Reading a nanobody interface, one variant at a time

The target is a carrier domain-containing protein from the Rhizobium/Agrobacterium group: MEIGLIKDALTQGINDNFGILIADDNAGIPFRQISELNFDSLRALEFVEMVEILFDFRIDLYSDDVQTNFRDLNTLALLCKRKLDDAAVFTRA

The starting binder is a nanobody (VHH): QLQLVESGGGLVQAGGSMRLSCAASRNIAHDIVGWHRQAPGKQRELVAKIYGELLLYADSVKGRFTISRDNTKNTVYLQMNSLKVEDTAVYYCAALDPGLRKEYWGQGTQVTVSS

A model of the two together, with the target as the first chain:
């Protein structure tokens, strides 16, 4: 899956969940530095939940290194691409 | 409140095609919309999902099924080609409003694939 589609889905998801539009020029700005996001540890867990729902995979806080990979839109998109490339997209019912 | 109504199900021979529709009572362009199915004696599983331009498919349907959306009609479609007997299930449309974290389901439409 193309990284651009992943970034677009994340941008839309952040806007739909939190009301914040991150322009492409700002994709490298840490979430913690975007004051409107109020990006603390609780918000980071909400981002994890959002990502799991959007892409139908599970995130392990330690093996997926959430503290490092949830830094900004670019790092998050790269994590999502790695997880999507490693797995078939399906949901076991 | 969101209501979802599935249509287009029925009986089809293996190798055939069928198109399901999910009509929504409001604009769903910002919802995460998916098709799920439940075969007899099995748990319900995700078949396909659409969010913005993101399209996700179960491995068992890749290359055979296509999800699409027409936002002017508030409708999501599932085009099913090269149908197999194992595709027999009740197909449900679901939408998740990400802002409210609220999930809505249709009543389902039966798809039966005969050999």
């Amino acid at each position: 899956m193309e990284i651009g589609l992943i970034k677009d889905a994340l941008t839309q998801g952040i806007n739909d969940n939190f009301g914040i539009l991150i322009a492409d020029d700002n994709a490298g700005i840490p979430f913690r530095q975007i004051s409107e996001l109020n990006f603390d540890s609780l918000r980071a867990l909400e981002f994890v939940e959002m990502v799991e729902i959007l892409f139908d995979f599970r995130i392990d806080l330690y093996s997926d290194d959430v503290q490092t990979n949830f830094r900004d839109l670019n790092t998050l998109a790269l994590l999502c691409k790695r997880k999507l490339d490693d797995a078939a997209v399906f949901t076991r019912a | 409140q969101l209501q979802l109504v599935e249509s287009g199900g029925g009986l089809v021979q293996a190798g055939g095609s069928m198109r399901l529709s999910c009509a929504a009572s409001r604009n769903i362009a910002h919802d995460i919309v998916g098709w799920h199915r439940q075969a007899p004696g099995k748990q319900r599983e995700l078949v396909a999902k659409i969010y913005g331009e993101l399209l996700l498919y179960a491995d068992s349907v890749k290359g055979r099924f296509t999800i699409s959306r027409d936002n002017t009609k508030n409708t999501v479609y599932l085009q099913m080609n090269s149908l197999k007997v194992e595709d027999t299930a009740v197909y449900y449309c679901a939408a998740l409003d990400p802002g409210l974290r609220k999930e809505y389901w249709g009543q389902g439409t039966q798809v039966t694939v005969s050999s």

All structures and outcomes here are predicted by a model, and none is measured experimentally. Residues are numbered sequentially along each chain, without an antibody numbering scheme.

The site on the target combines polar helix residues (Q12, D16, N17), hydrophobic ones (I53, L54, F55), the acidic loop residue D56 and a short strand from F90 to R92. The nanobody meets it with its three binding loops, CDR1 to CDR3, and some framework. Each variant is made from the working design, meaning the best so far, and compared with it. Changes are always in the binder, and target residues are labelled as such.

1. What happens with L54G+R101L, in CDR2 and CDR3? The variant greatly underperforms the starting design in silico. Binder L54 ordinarily rests against target M1, A9 and F55, while R101 hydrogen-bonds to target N17 and forms a salt bridge with target E49. Glycine removes a hydrophobic side chain and leucine removes a charge. Either could be costly, but the variant cannot be placed reliably on the target.

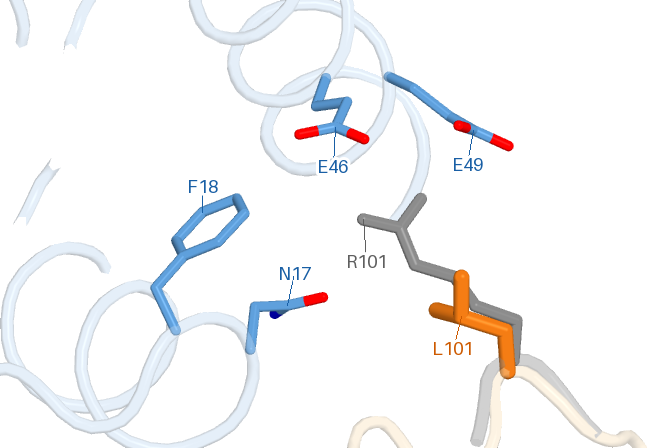
R101L is laid onto the earlier pose, with the old side chain gray, the new one orange, and target N17, F18, E46 and E49 blue. Each close-up shows one of several predicted models, with close polar atoms joined by dashes; some don't hold up in repeat predictions, and the text doesn't count them.

2. Does I32V, one carbon shorter in CDR1, make a difference? It outperforms the starting design in silico and becomes the working design. Isoleucine packs against target L54, whereas valine only brushes target I53 and L54, and binder P98 loses its packing against target D16. These lighter contacts do not explain the gain.

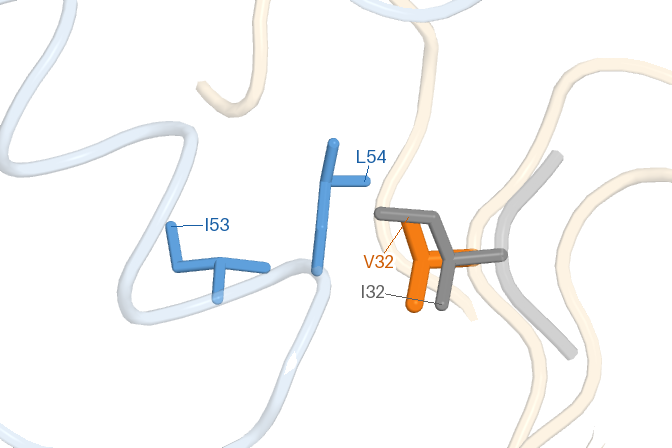
I32V is shown beside target I53 and L54.

3. How does L56Y fare in CDR2? In silico it underperforms by a wide margin. The leucine lies against target F55, V89 and T91, and with tyrosine no dependable pose emerges. This largely nonpolar patch may suit a compact, branched side chain better than a broad ring.

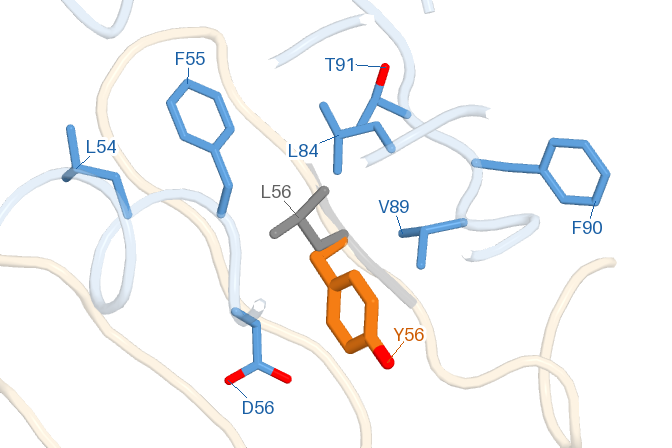
L56Y is overlaid on the earlier pose near target F55, V89 and T91.

4. What does a methyl group do in CDR3, through G99A? The variant ties with the working design in silico, so glycine stays. Its backbone hydrogen bond to target N17 gives way to a faint contact between alanine and target D16, while binder P98 regains its packing there. The loss and gain may cancel.

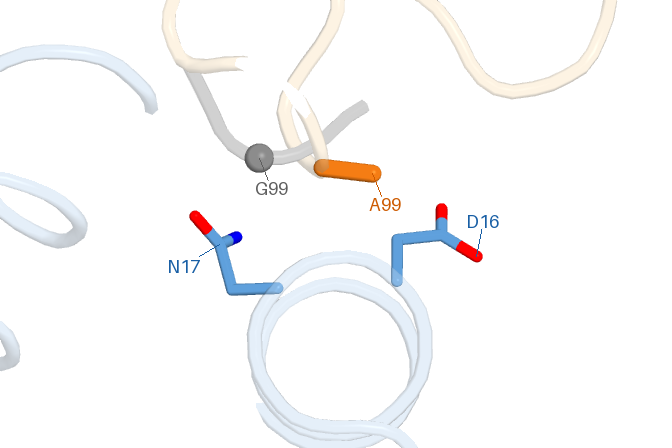
G99A appears with target D16 and N17.

5. What about neighbouring CDR2 changes, Y51E+G52T? Together they underperform heavily in silico. Y51 packs against target Q12, G13 and L54, and hydrogen-bonds to target D16 and the backbone of target Q12 and G13. Binder G52 only grazes target Q12. The new pose is uncertain, and although an acid near target D16 looks unfavorable, the threonine could also contribute.

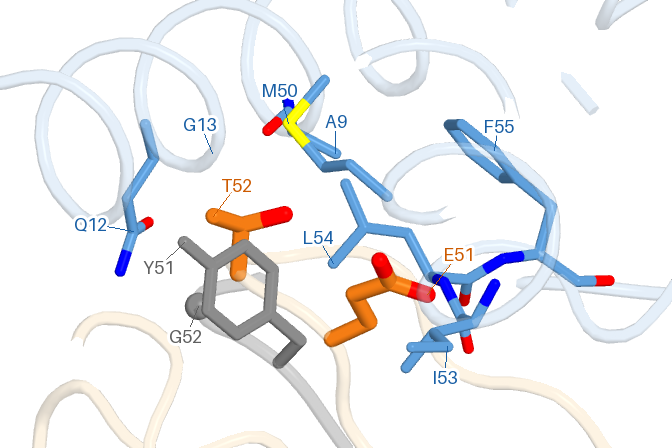
Y51E+G52T is set on the earlier pose near target Q12, G13 and L54.

6. And if only the hydroxyl goes, with Y51F? This variant also greatly underperforms in silico, without a trustworthy pose. Phenylalanine keeps the ring that lies against the target helices but cannot make side-chain hydrogen bonds. Since the change stands alone, it suggests that the hydroxyl's bonds around target D16 help anchor the nanobody.

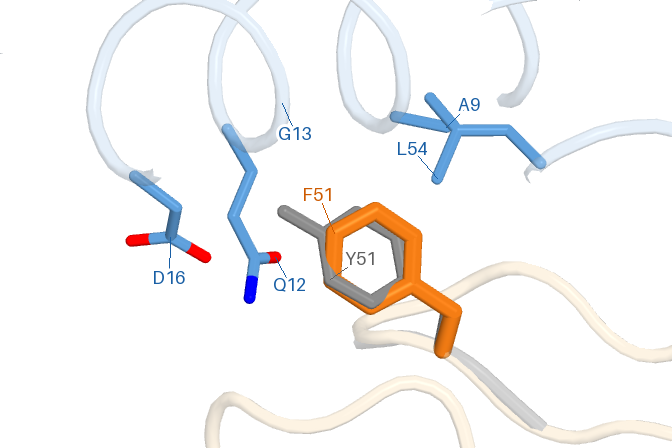
Y51F is superimposed on the earlier pose beside target Q12, G13 and D16.

7. Where does H30K+E53V lead? It underperforms markedly in silico. In CDR1, H30 both packs against and hydrogen-bonds to target D16, while E53 in CDR2 skims target L5 and R92. Lysine might be expected to suit an aspartate, yet no clear placement results, and the two changes cannot be judged separately.

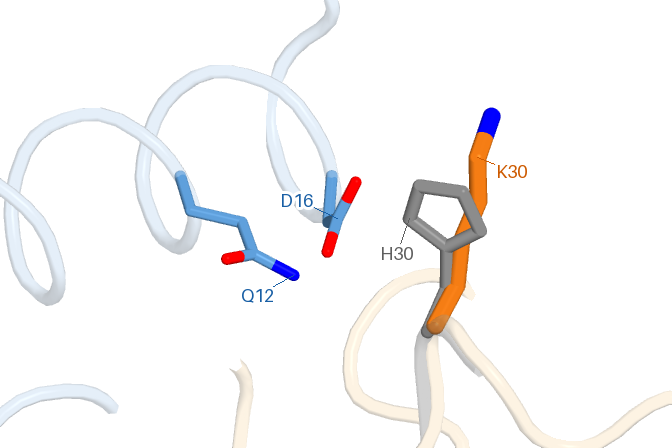
H30K is placed on the earlier pose near target Q12 and D16.

8. What comes of L55Y in CDR2? The variant underperforms in silico. Leucine packs against target R92, whereas tyrosine makes only glancing contact with target M1, T91, R92 and A93. Binder K62 gains packing against target T91, apparently without making up the difference.

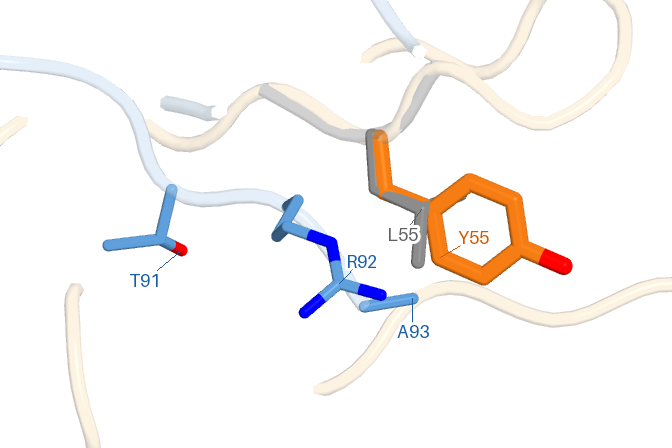
L55Y is drawn with target T91, R92 and A93.

9. How does CDR1 respond to H30D alone? In silico, the variant underperforms severely. Histidine's hydrogen bond and packing with target D16 shrink to light touches on target Q12 and D16. Aspartate is shorter, normally cannot donate a side-chain hydrogen bond and shares its partner's negative charge, all plausible reasons for the decline.

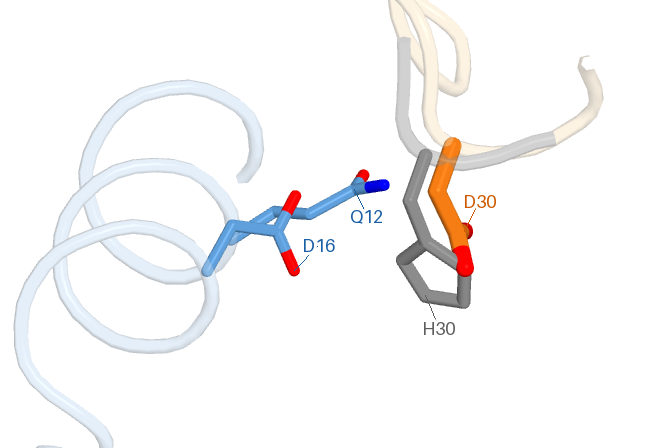
H30D is shown with target Q12 and D16.

10. What follows from two lysines in CDR2, Y51K+Y57K? The pair greatly underperforms in silico and leaves the pose unresolved. Y57 has only slight contact with target V89 and F90, while Y51 supplies ring packing and hydrogen bonds around target Q12, G13 and D16. Losing Y51 is the likelier cause, though this variant does not isolate it.

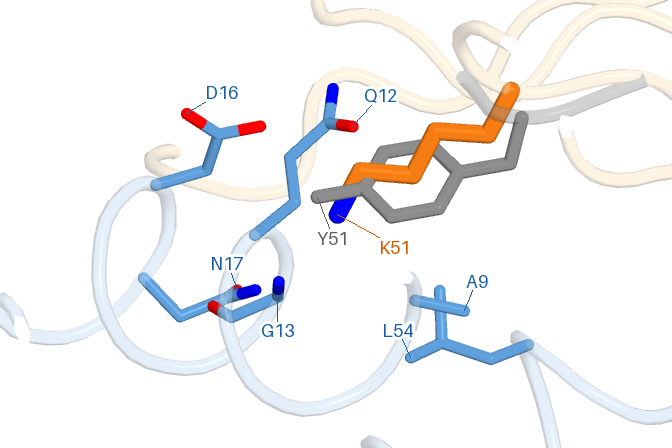
Y51K is laid over the earlier pose near target Q12, G13 and D16.

11. Does a ring without a hydroxyl, L56F, behave differently from tyrosine? It too underperforms by a large margin in silico. Leucine's packing against target F55, V89 and T91 is replaced by a marginal contact with target D56. In the framework, L46 also loses its packing against target D56, and K62 against target F90. Ring size or shape thus seems a better explanation than polarity.

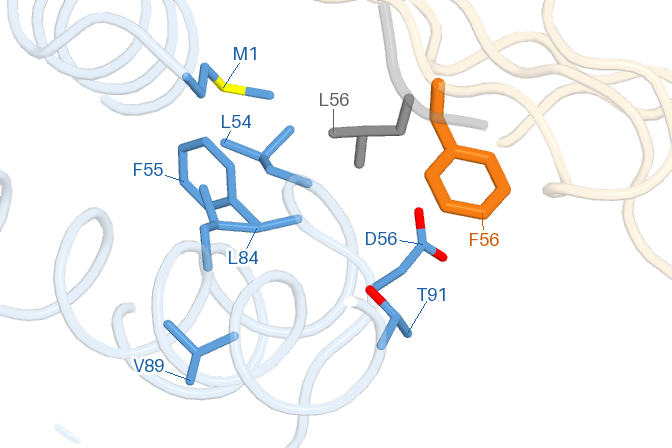
L56F appears among target F55, D56, V89 and T91.

12. What does L55T+G99A do across CDR2 and CDR3? It roughly matches the working design in silico and is not kept. Threonine trades packing against target R92 for light contacts, and alanine again gives up the bond to target N17. Meanwhile Y51 gains packing against target A9, and P98 against target D16. Threonine brushes the same residues as tyrosine does at position 55, so those contacts alone do not explain the different outcomes.

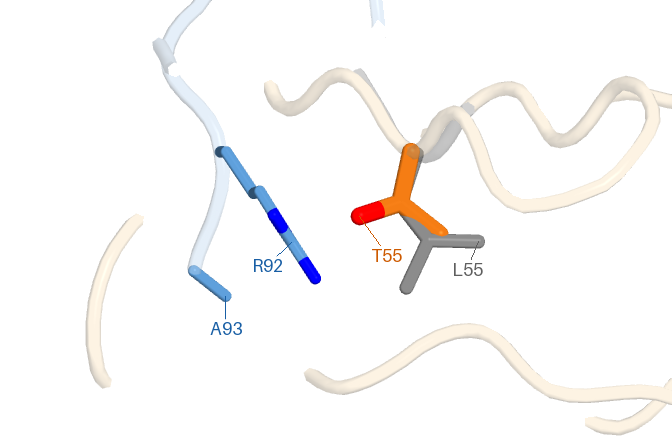
L55T is shown next to target R92 and A93.

13. How does a larger side chain fare in CDR2 with L54Y? The variant underperforms sharply in silico. Tyrosine keeps leucine's packing against target A9 and F55 and exchanges target M1 for R92. Y51 gains target A9 and L56 gains target F90, but L96 comes away from target I53. The ring may shift the nanobody, though the contacts do not clearly account for so large a drop.

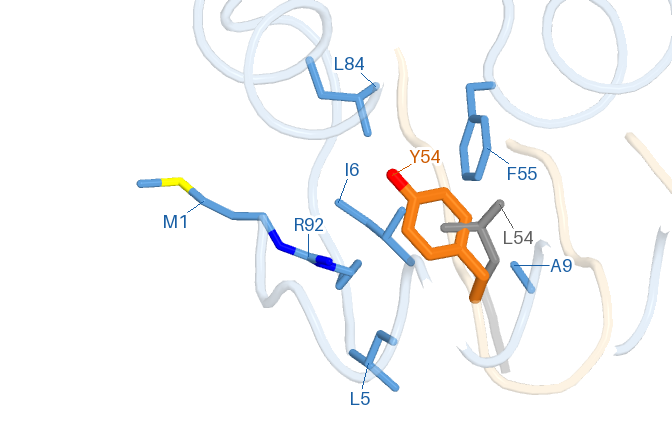
L54Y is drawn with target M1, A9, F55 and R92.

14. What if CDR1 and CDR2 both gain bulk, through H30R+L56W? The result underperforms badly in silico, with no reliable placement. Arginine replaces the histidine bonded to target D16, and tryptophan replaces the leucine against target F55, V89 and T91. The outcome fits the other rings at position 56, but arginine's share is unknown.

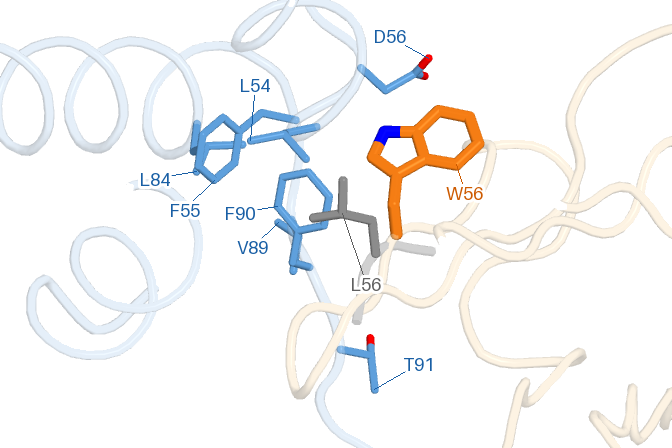
L56W is shown near target F55, V89 and T91.

15. How does CDR3 take P98H+L100I? This pair underperforms in silico. Histidine, like proline, only grazes target D16 and N17. Isoleucine retains leucine's packing against target M50 and I53 but loses target N17. That loss, or a looser loop without proline, could be responsible.

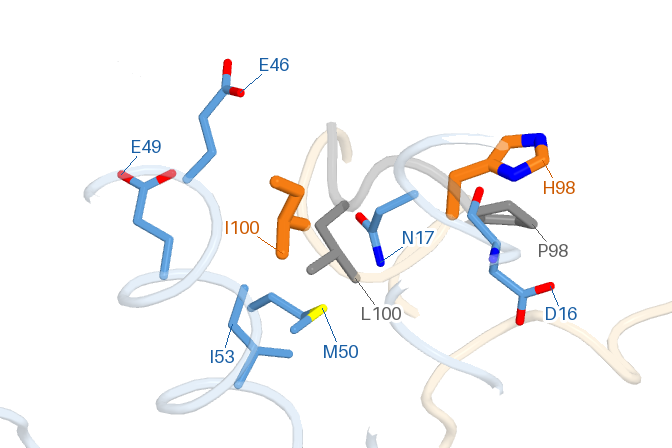
P98H+L100I appears with target D16, N17, M50 and I53.

16. What is the effect of Y51D+L54Y in CDR2? In silico it greatly underperforms, and its pose is indeterminate. Aspartate removes the ring and hydroxyl that engage target Q12, G13 and D16, while tyrosine replaces the leucine against target M1, A9 and F55. L54Y is already costly alone, so both may contribute.

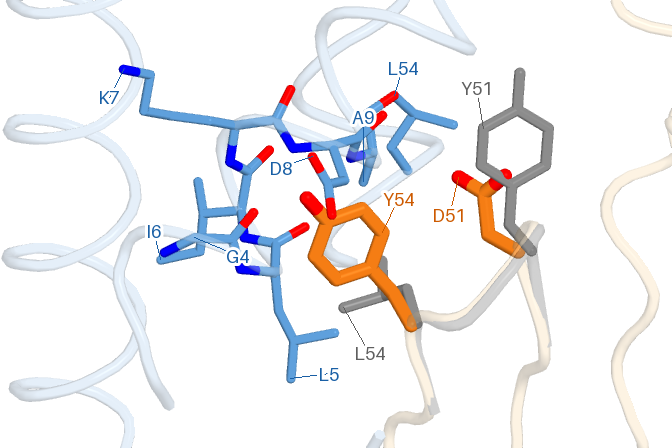
Y51D+L54Y is overlaid on the earlier pose near target L5, A9 and L54.

17. What of A29S+L96H, in CDR1 and CDR3? The variant outperforms in silico and becomes the working design, with I32V retained. Serine brushes target Q12 as alanine does, and histidine packs against target I53 as leucine does. The new contacts lie elsewhere: Y57 makes a backbone-to-backbone hydrogen bond with target F90, D59 packs against that same residue, and P98 against target D16. Closer seating along the target strand may explain the gain, but neither change can be credited alone.

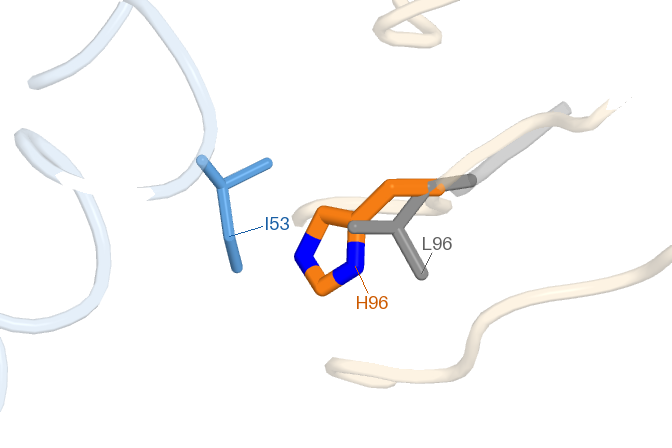
L96H is shown beside target I53.

18. How does K49H+Y51T compare, both in CDR2? It underperforms the new working design by far in silico. K49 hydrogen-bonds to the backbone of target I53 and meets target D56 through packing and a salt bridge. Histidine is shorter and mostly neutral, and threonine lacks tyrosine's reach toward target D16. Both sets of contacts may suffer, though there is no credible pose to inspect.

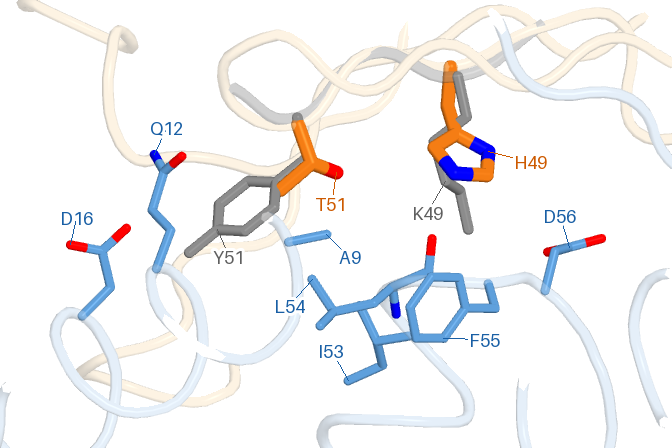
K49H+Y51T is set on the earlier pose near target Q12, D16, I53 and D56.

19. What does Y51E do with G52 left in place? The variant underperforms heavily in silico and has no settled pose, so glutamate alone suffices for a large loss. It removes the ring that lies against target Q12, G13 and L54. Repulsion from target D16 may add to the cost, but every replacement tried here lacks tyrosine's combination of ring and hydroxyl.

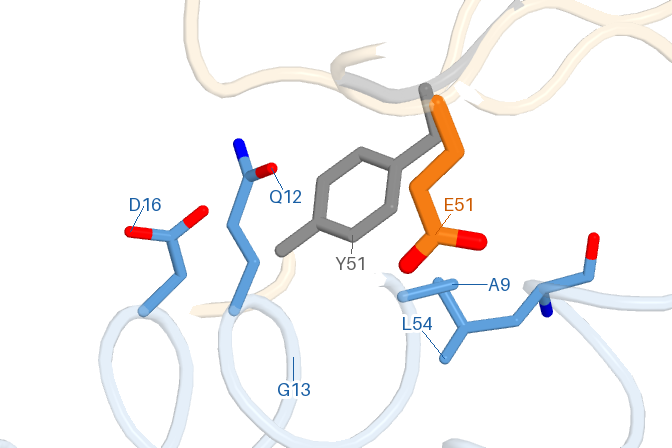
Y51E is superimposed on the earlier pose beside target Q12, G13, D16 and L54.

The best design overall carries A29S+I32V+L96H and greatly outperforms the starting design in silico: QLQLVESGGGLVQAGGSMRLSCAASRNISHDVVGWHRQAPGKQRELVAKIYGELLLYADSVKGRFTISRDNTKNTVYLQMNSLKVEDTAVYYCAAHDPGLRKEYWGQGTQVTVSS

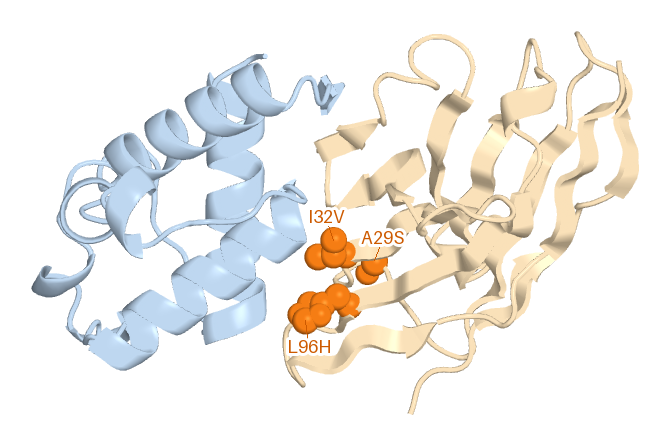
The final complex shows the target in pale blue and the binder in pale orange, with the side chains changed by A29S+I32V+L96H as orange spheres.

What, then, does this target want from a binder? The predictions favor an interface centred on CDR2, with tyrosine at 51 offering a ring and a hydroxyl to target Q12, G13 and D16. They favor leucine at 54 and 56, both against target F55, and histidine at 30 facing target D16. A long, positive side chain at 49 complements target D56, although its contribution is never isolated.

The best model also pairs the backbones of binder L55 and Y57 with target R92 and F90, and its R101 forms a salt bridge with target E46. Valine at 32 and histidine at 96 both pack against target I53, with the histidine supported only in company with serine at 29. Alanine at 99 is tolerated, alone or with threonine at 55. The predictions argue against aromatic rings at 54 or 56, tyrosine at 55, aspartate at 30, the pair P98H+L100I, and giving up the tyrosine at 51.